# Reading a nanobody's interface with an acyl carrier protein

The target is an acyl carrier protein from Actinomycetes, a type of protein that carries intermediates in fatty acid or polyketide synthesis. The binding site is mostly helical and mixes hydrophobic side chains with acidic and small polar ones.

Target sequence: MEREEVVTALEKALTEVLDQPVHDLKGDTRLFEDLHLDSTTALETLMALEDTIGLEVDPEELDADDFETVDKFTDFVLKAKA

Starting nanobody: EVQLVESGGGLVQPGGSLRLSCVGSGRVSRPHSMGWYRQAPGQEPEFLARIYTVGKIRYADSVKGRFTISRDLAKSTVYLQMDYLKPEDTAVYYCNARIFLTKEDAWGQGTQVTVSS

Backbone model:
Amino acid sequence: MEREEVVTALEKALTEVLDQPVHDLKGDTRLFEDLHLDSTTALETLMALEDTIGLEVDPEELDADDFETVDKFTDFVLKAKA
Amino acid sequence: EVQLVESGGGLVQPGGSLRLSCVGSGRVSRPHSMGWYRQAPGQEPEFLARIYTVGKIRYADSVKGRFTISRDLAKSTVYLQMDYLKPEDTAVYYCNARIFLTKEDAWGQGTQVTVSS
């Protein structure tokens, strides 16, 4: 799975979870600070990705650093899908 | 403050069943997950099962097929059904609640389960 595919899936999940358009994410975009996620919406985003791209992860395997930026989250997703 | 209260422990014969309950109360932020752990004397705590508000469930391999976690959202209660109990299941059983991506969690006081004839 390519990085661009992960970012596209993330944009769709965030659009749904945040109930507003999310597009053109950059790798250094901060998920909490810039997009105003919190722990609840972060978990919802993770579950939406499970539904769309078949991401199967133990939520206890993640921490706040994995949600720091789009790049860090994409790295986590690619590692989990490998 | 988060307050968790376990109940349902007790003495049961080998091969028997028990159902533990954990009720959250007080000024509880809505936890993202609740789980069960146990600790026998002289041992480290052992993870058993966890259920997430989004419905995902995890079990430790050691209890798959014998233990079932469930919840009643209306009652803010999580259950652990324990079947085919063995003397090795003897321990204090703890309920835990967590917020996703934080190290903040809450623990109950524990309930004793003793499996012996």

All structures here are predictions, and each change in binding is a model's assessment of them, not a measurement. Residues are numbered sequentially along each chain, without an antibody numbering scheme.

The nanobody begins with all three binding loops engaged: CDR1 near the target's Ser39 and Thr40, CDR2 reaching from Leu43 and Met47 to Glu60, and CDR3 against a hydrophobic patch that includes Leu46 and Phe67. Each mutant is made from the running best, initially this starting design, and compared with it.

## CDR3 and the neighbouring loops

What does phenylalanine in place of Leu101, in CDR3, do? The mutant is less likely to bind, by the model. Leucine rests against the target's Phe32, Leu62, Asp63 and Phe67, whereas the mutant cannot be placed reliably. Phenylalanine is also hydrophobic, so its larger, flatter shape may be the difficulty.

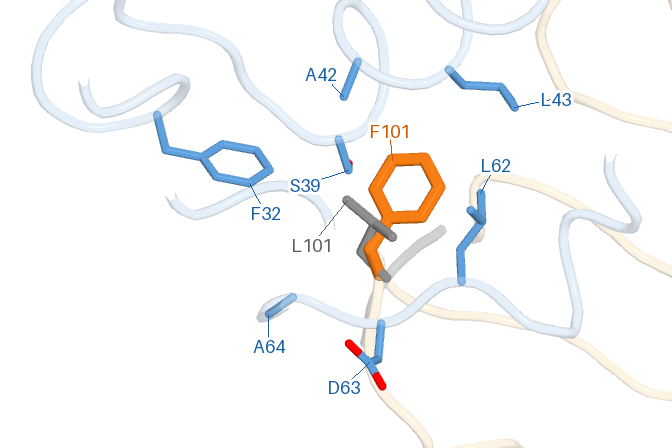
Phenylalanine (orange) replaces Leu101 (gray), with target residues including Phe32, Ser39 and Leu62 in blue. Each close-up shows one of several predicted models, with close polar atoms joined by dashes; a bond that most other predictions lack is treated as absent in the text.

How does the binder fare with valine in place of Ser33 in CDR1 and leucine in place of Lys56 in CDR2? It is inferior by the score. Ser33 only grazes the target's Glu60, and Lys56 lies against its Pro59. Removing a positive charge near an acidic surface could hurt, but the mutant's position is uncertain and neither replacement is tested alone.

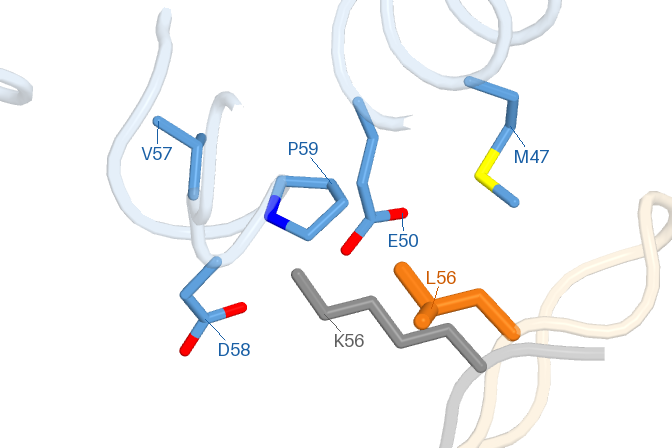
Leucine replaces Lys56 near the target's Met47, Glu50 and Pro59.

What about tryptophan in place of Arg98 with threonine in place of Leu101, both in CDR3? By the model, binding becomes less likely. Tryptophan cannot reproduce arginine's salt bridge to the target's Glu60, and threonine offers less hydrophobic surface than leucine. Either loss might matter, and no dependable structure emerges to tell them apart.

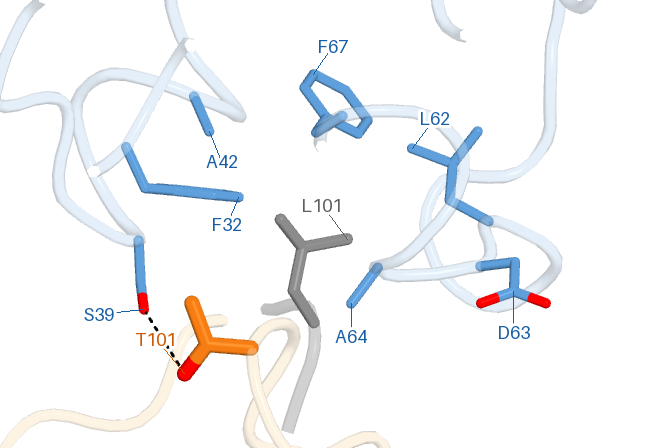
Threonine replaces Leu101 near the target's Phe32, Leu62 and Phe67.

And lysine in place of Leu101, on its own? The score rates this mutant inferior. Its contacts remain unresolved, but a charged amine would plausibly be costly to bury beside the target's Phe32 and Phe67.

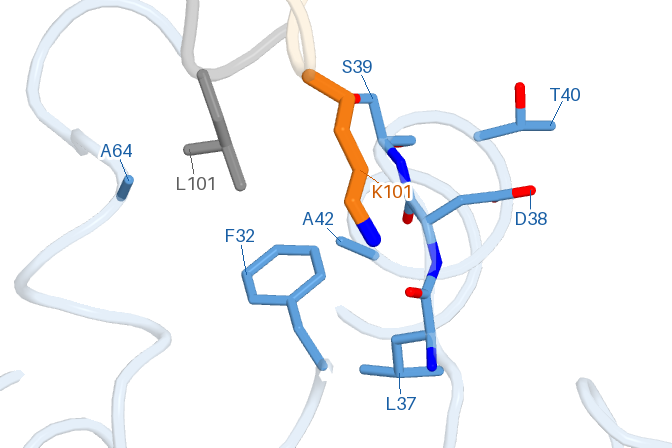
Lysine replaces Leu101, overlaid on the earlier design's pose, near the target's Phe32, Asp38 and Ser39.

## Around the target's Ser39 and Leu43

What follows from aspartate in place of His32, in CDR1? This mutant is more likely to bind, by the model, and becomes the running best. Histidine touches the target's Ser39, Thr40 and Leu43 and hydrogen-bonds to Thr40. Aspartate keeps the Leu43 contact and bonds to Ser39 instead.

CDR3 adjusts too. Leu101 leaves the target's Leu62 and Asp63, gaining contact and a backbone hydrogen bond with Ser39, while the binder's Phe100 picks up Leu62. A carboxylate is a good hydrogen-bond acceptor, and the fuller network around Ser39 may explain the gain.

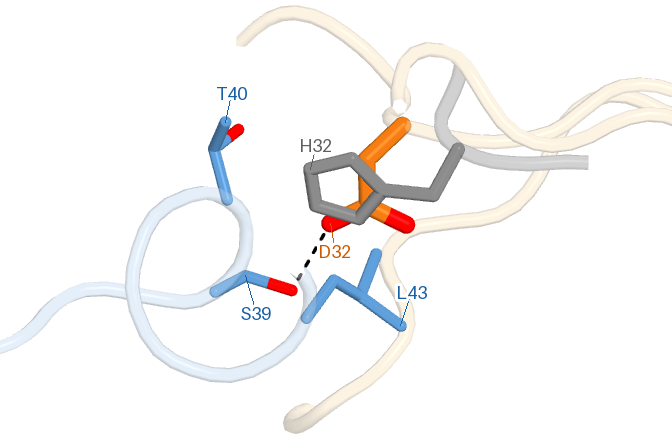
Aspartate replaces His32 beside the target's Ser39, Thr40 and Leu43.

How does tryptophan in place of Tyr52, in CDR2, compare? It is inferior by the score. Tyrosine lies against the target's Leu43 and Pro59 and hydrogen-bonds to Glu60. The mutant has no trustworthy placement, perhaps because tryptophan is bulkier and lacks the hydroxyl.

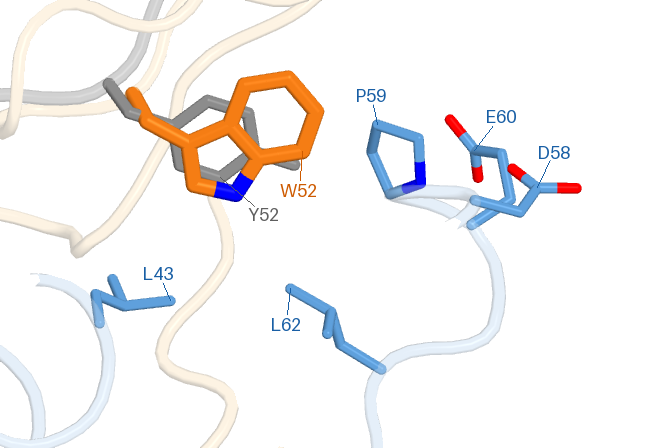
Tryptophan replaces Tyr52 near the target's Leu43, Pro59 and Glu60.

What happens with glycine in place of Asp32 and methionine in place of Leu101? The model finds binding far less likely and settles on no convincing arrangement. Both original residues hydrogen-bond to the target's Ser39. Glycine removes the carboxylate and methionine is more flexible than leucine, so either or both could loosen that network.

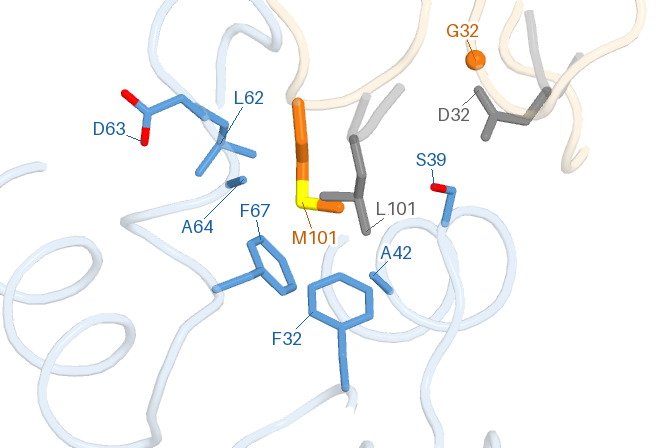
The mutant with methionine for Leu101 and glycine for Asp32 is shown with the target's Phe32, Ser39 and Phe67.

What is the effect of methionine in place of Phe100, in CDR3? By the score, the mutant is inferior. Phenylalanine contacts the target's Leu43, Leu46, Pro59, Leu62 and Phe67 and makes a backbone hydrogen bond to Ser39, whereas methionine meets only Glu60. Elsewhere in the binder, Leu101 regains the target's Leu62, but Lys103 loses a hydrogen bond to that residue's backbone and Tyr52 parts from Leu43. The ring appears to anchor the loop in the hydrophobic patch.

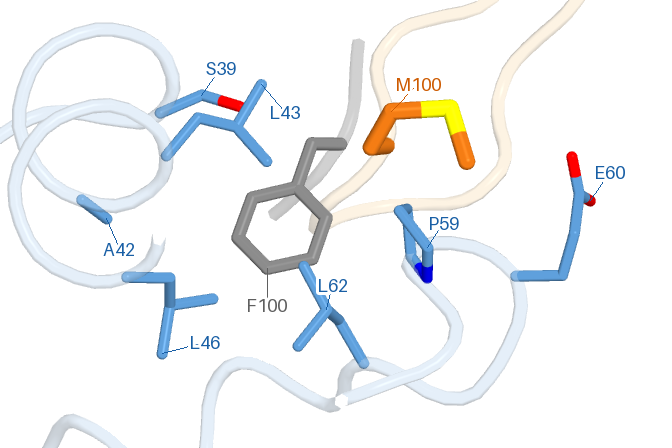
Methionine replaces Phe100 among the target's Leu43, Leu46, Pro59 and Glu60.

## CDR1, CDR2 and the acidic edge

Where does valine in place of Thr53, with serine in place of Arg58, leave the design? This CDR2 mutant is superior by the score, and both replacements carry forward. Thr53 has no lasting contact, and valine merely brushes the target's Thr40. Arg58 forms a salt bridge with the target's Asp58, which serine scarcely reaches. These contacts do not explain the gain, and neither replacement can take the credit alone.

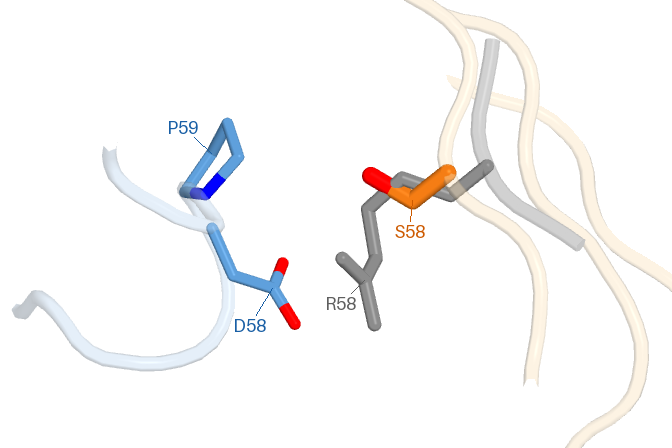
Serine replaces Arg58 near the target's Asp58 and Pro59.

What does tyrosine in place of Pro31, in CDR1, bring? The mutant is far more likely to bind, by the model, and takes over as the running best. Neither residue touches the target steadily. Elsewhere, the binder's framework residue Phe47 meets the target's Glu60, Tyr52 adds a hydrogen bond to the Glu60 backbone, and Ser58 bonds to Asp58, while Arg98 loses its salt bridge. The benefit is presumably indirect: removing proline's backbone constraint, or adding tyrosine's bulk, may let the nanobody sit differently.

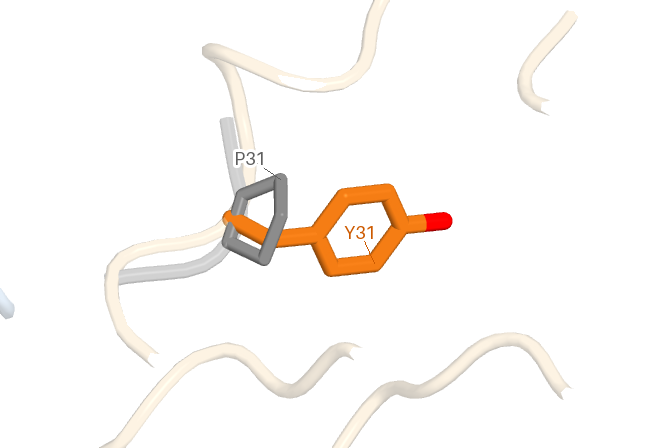
Tyrosine replaces Pro31, with no target residue close enough to be drawn.

How about serine in place of Asp32 together with tyrosine in place of Arg50, in CDR2? The result is far inferior by the score, and its contacts cannot be established. Asp32 hydrogen-bonds to the target's Ser39, and Arg50 forms a salt bridge with its Glu60. Serine is shorter than aspartate and tyrosine is uncharged, so both links may suffer.

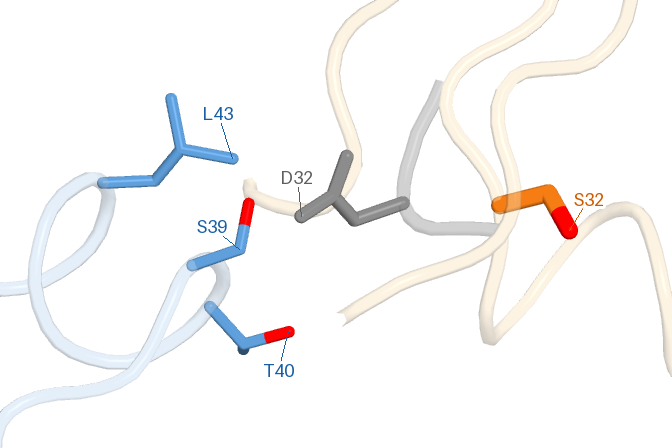
Serine replaces Asp32, overlaid on the earlier design's pose, beside the target's Ser39, Thr40 and Leu43.

What comes of leucine in place of Val53? Binding is less likely, by the model. Valine's faint touch on the target's Thr40 gives way to no steady contact, a difference too small to explain the result clearly.

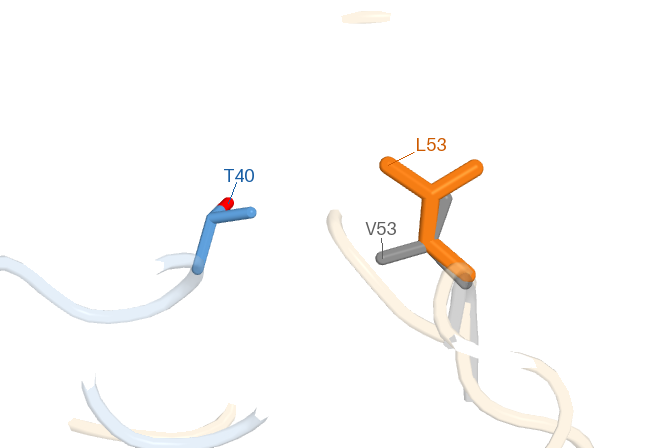
Leucine replaces Val53 near the target's Thr40.

How does tryptophan in place of Tyr52 fare in the current running best? The score marks it far inferior. Tryptophan still touches the target's Leu43, Pro59 and Glu60, but tyrosine's hydrogen bonds to the Glu60 side chain and backbone are gone. The binder's Phe47 and Arg50 stop pressing against Glu60, and its Ser58 loses the bond to Asp58, although Arg98 recovers its salt bridge. An aromatic ring alone seems insufficient here.

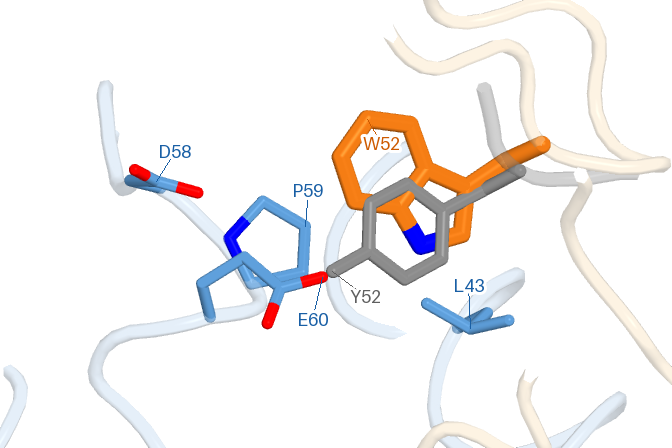
Tryptophan replaces Tyr52 beside the target's Leu43, Asp58, Pro59 and Glu60.

What about tyrosine in place of Val54, also in CDR2? By the model, this mutant is far less likely to bind. Valine nestles against the target's Leu43, Glu44 and Met47. Tyrosine gains Thr40 and a hydrogen bond to Glu44 but loses Leu43, suggesting that a compact hydrophobic fit matters more here than an added polar bond.

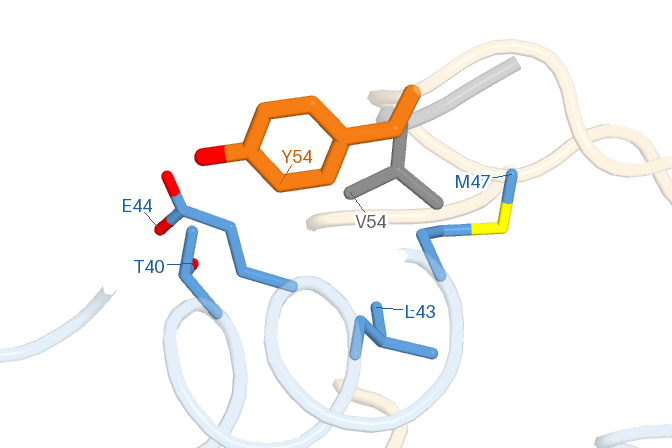
Tyrosine replaces Val54 among the target's Thr40, Leu43, Glu44 and Met47.

## CDR3 beside the target's Phe32

What happens with tyrosine in place of Leu101? The mutant is far inferior by the score. Tyrosine keeps leucine's contacts with the target's Phe32 and Ser39 but loses the backbone hydrogen bond to Ser39, possibly because the ring displaces the loop.

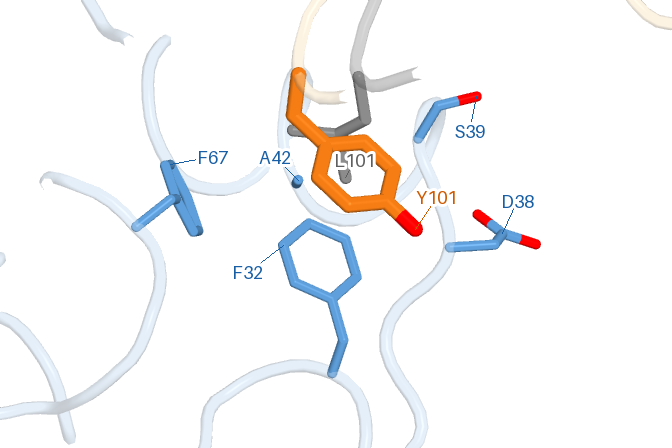
Tyrosine replaces Leu101 near the target's Phe32, Ser39 and Phe67.

And histidine in place of Leu101? The model judges binding far less likely. The mutant's placement is unclear, but a polar ring may be a poor substitute where leucine lies against the target's Phe32 and bonds through its backbone to Ser39.

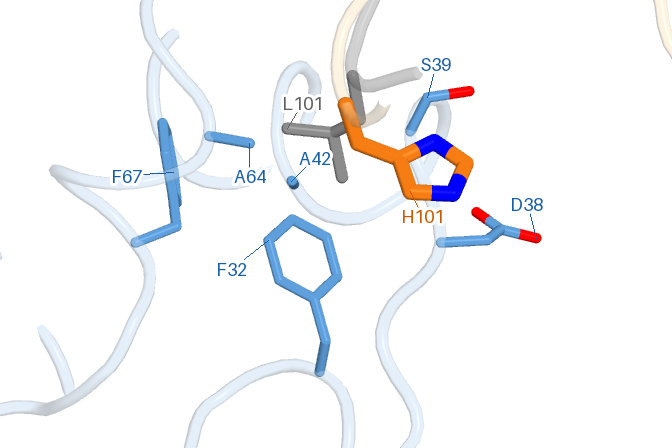
Histidine replaces Leu101 near the target's Phe32, Asp38 and Ser39.

## The whole interface

The best design overall has tyrosine in place of Pro31, aspartate in place of His32, valine in place of Thr53 and serine in place of Arg58. By the model, it is far more likely to bind than the starting nanobody, though confidence in its predicted interface is moderate.

Final sequence: EVQLVESGGGLVQPGGSLRLSCVGSGRVSRYDSMGWYRQAPGQEPEFLARIYVVGKISYADSVKGRFTISRDLAKSTVYLQMDYLKPEDTAVYYCNARIFLTKEDAWGQGTQVTVSS

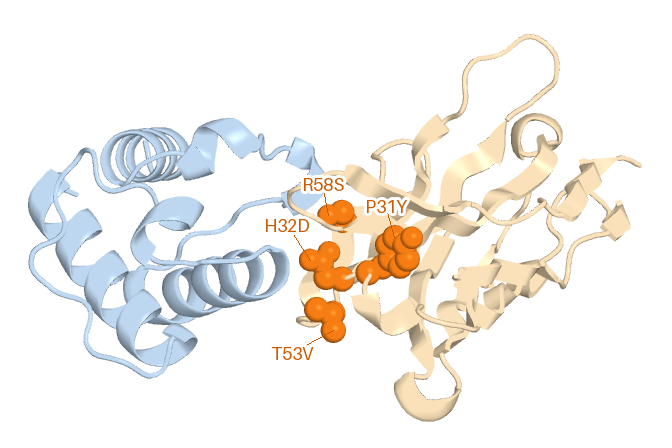
The final complex shows the target in pale blue and the binder in pale orange, with side chains that differ from the start as orange spheres.

On the target's hydrophobic surface, the predictions favor a binder with an aromatic Phe100, a branched aliphatic Leu101 and a compact Val54. At the target's Ser39, they favor hydrogen bonds from Asp32 and the CDR3 backbone. Along the acidic edge, the binder's Tyr52 hydrogen-bonds to Glu60, while its positively charged Arg50 and Lys56 pair with Glu60 and Glu50 respectively, though neither charge is tested alone. Tyr31 is favored without steady contact, and Val53 and Ser58 are supported as a pair.

The predictions argue against rings or lysine at binder position 101, methionine at 100, tryptophan at 52, leucine at 53 and tyrosine at 54. At these positions, they favor side chains that fit the available space and leave the hydrogen bonds to the target's Ser39 and Glu60 intact.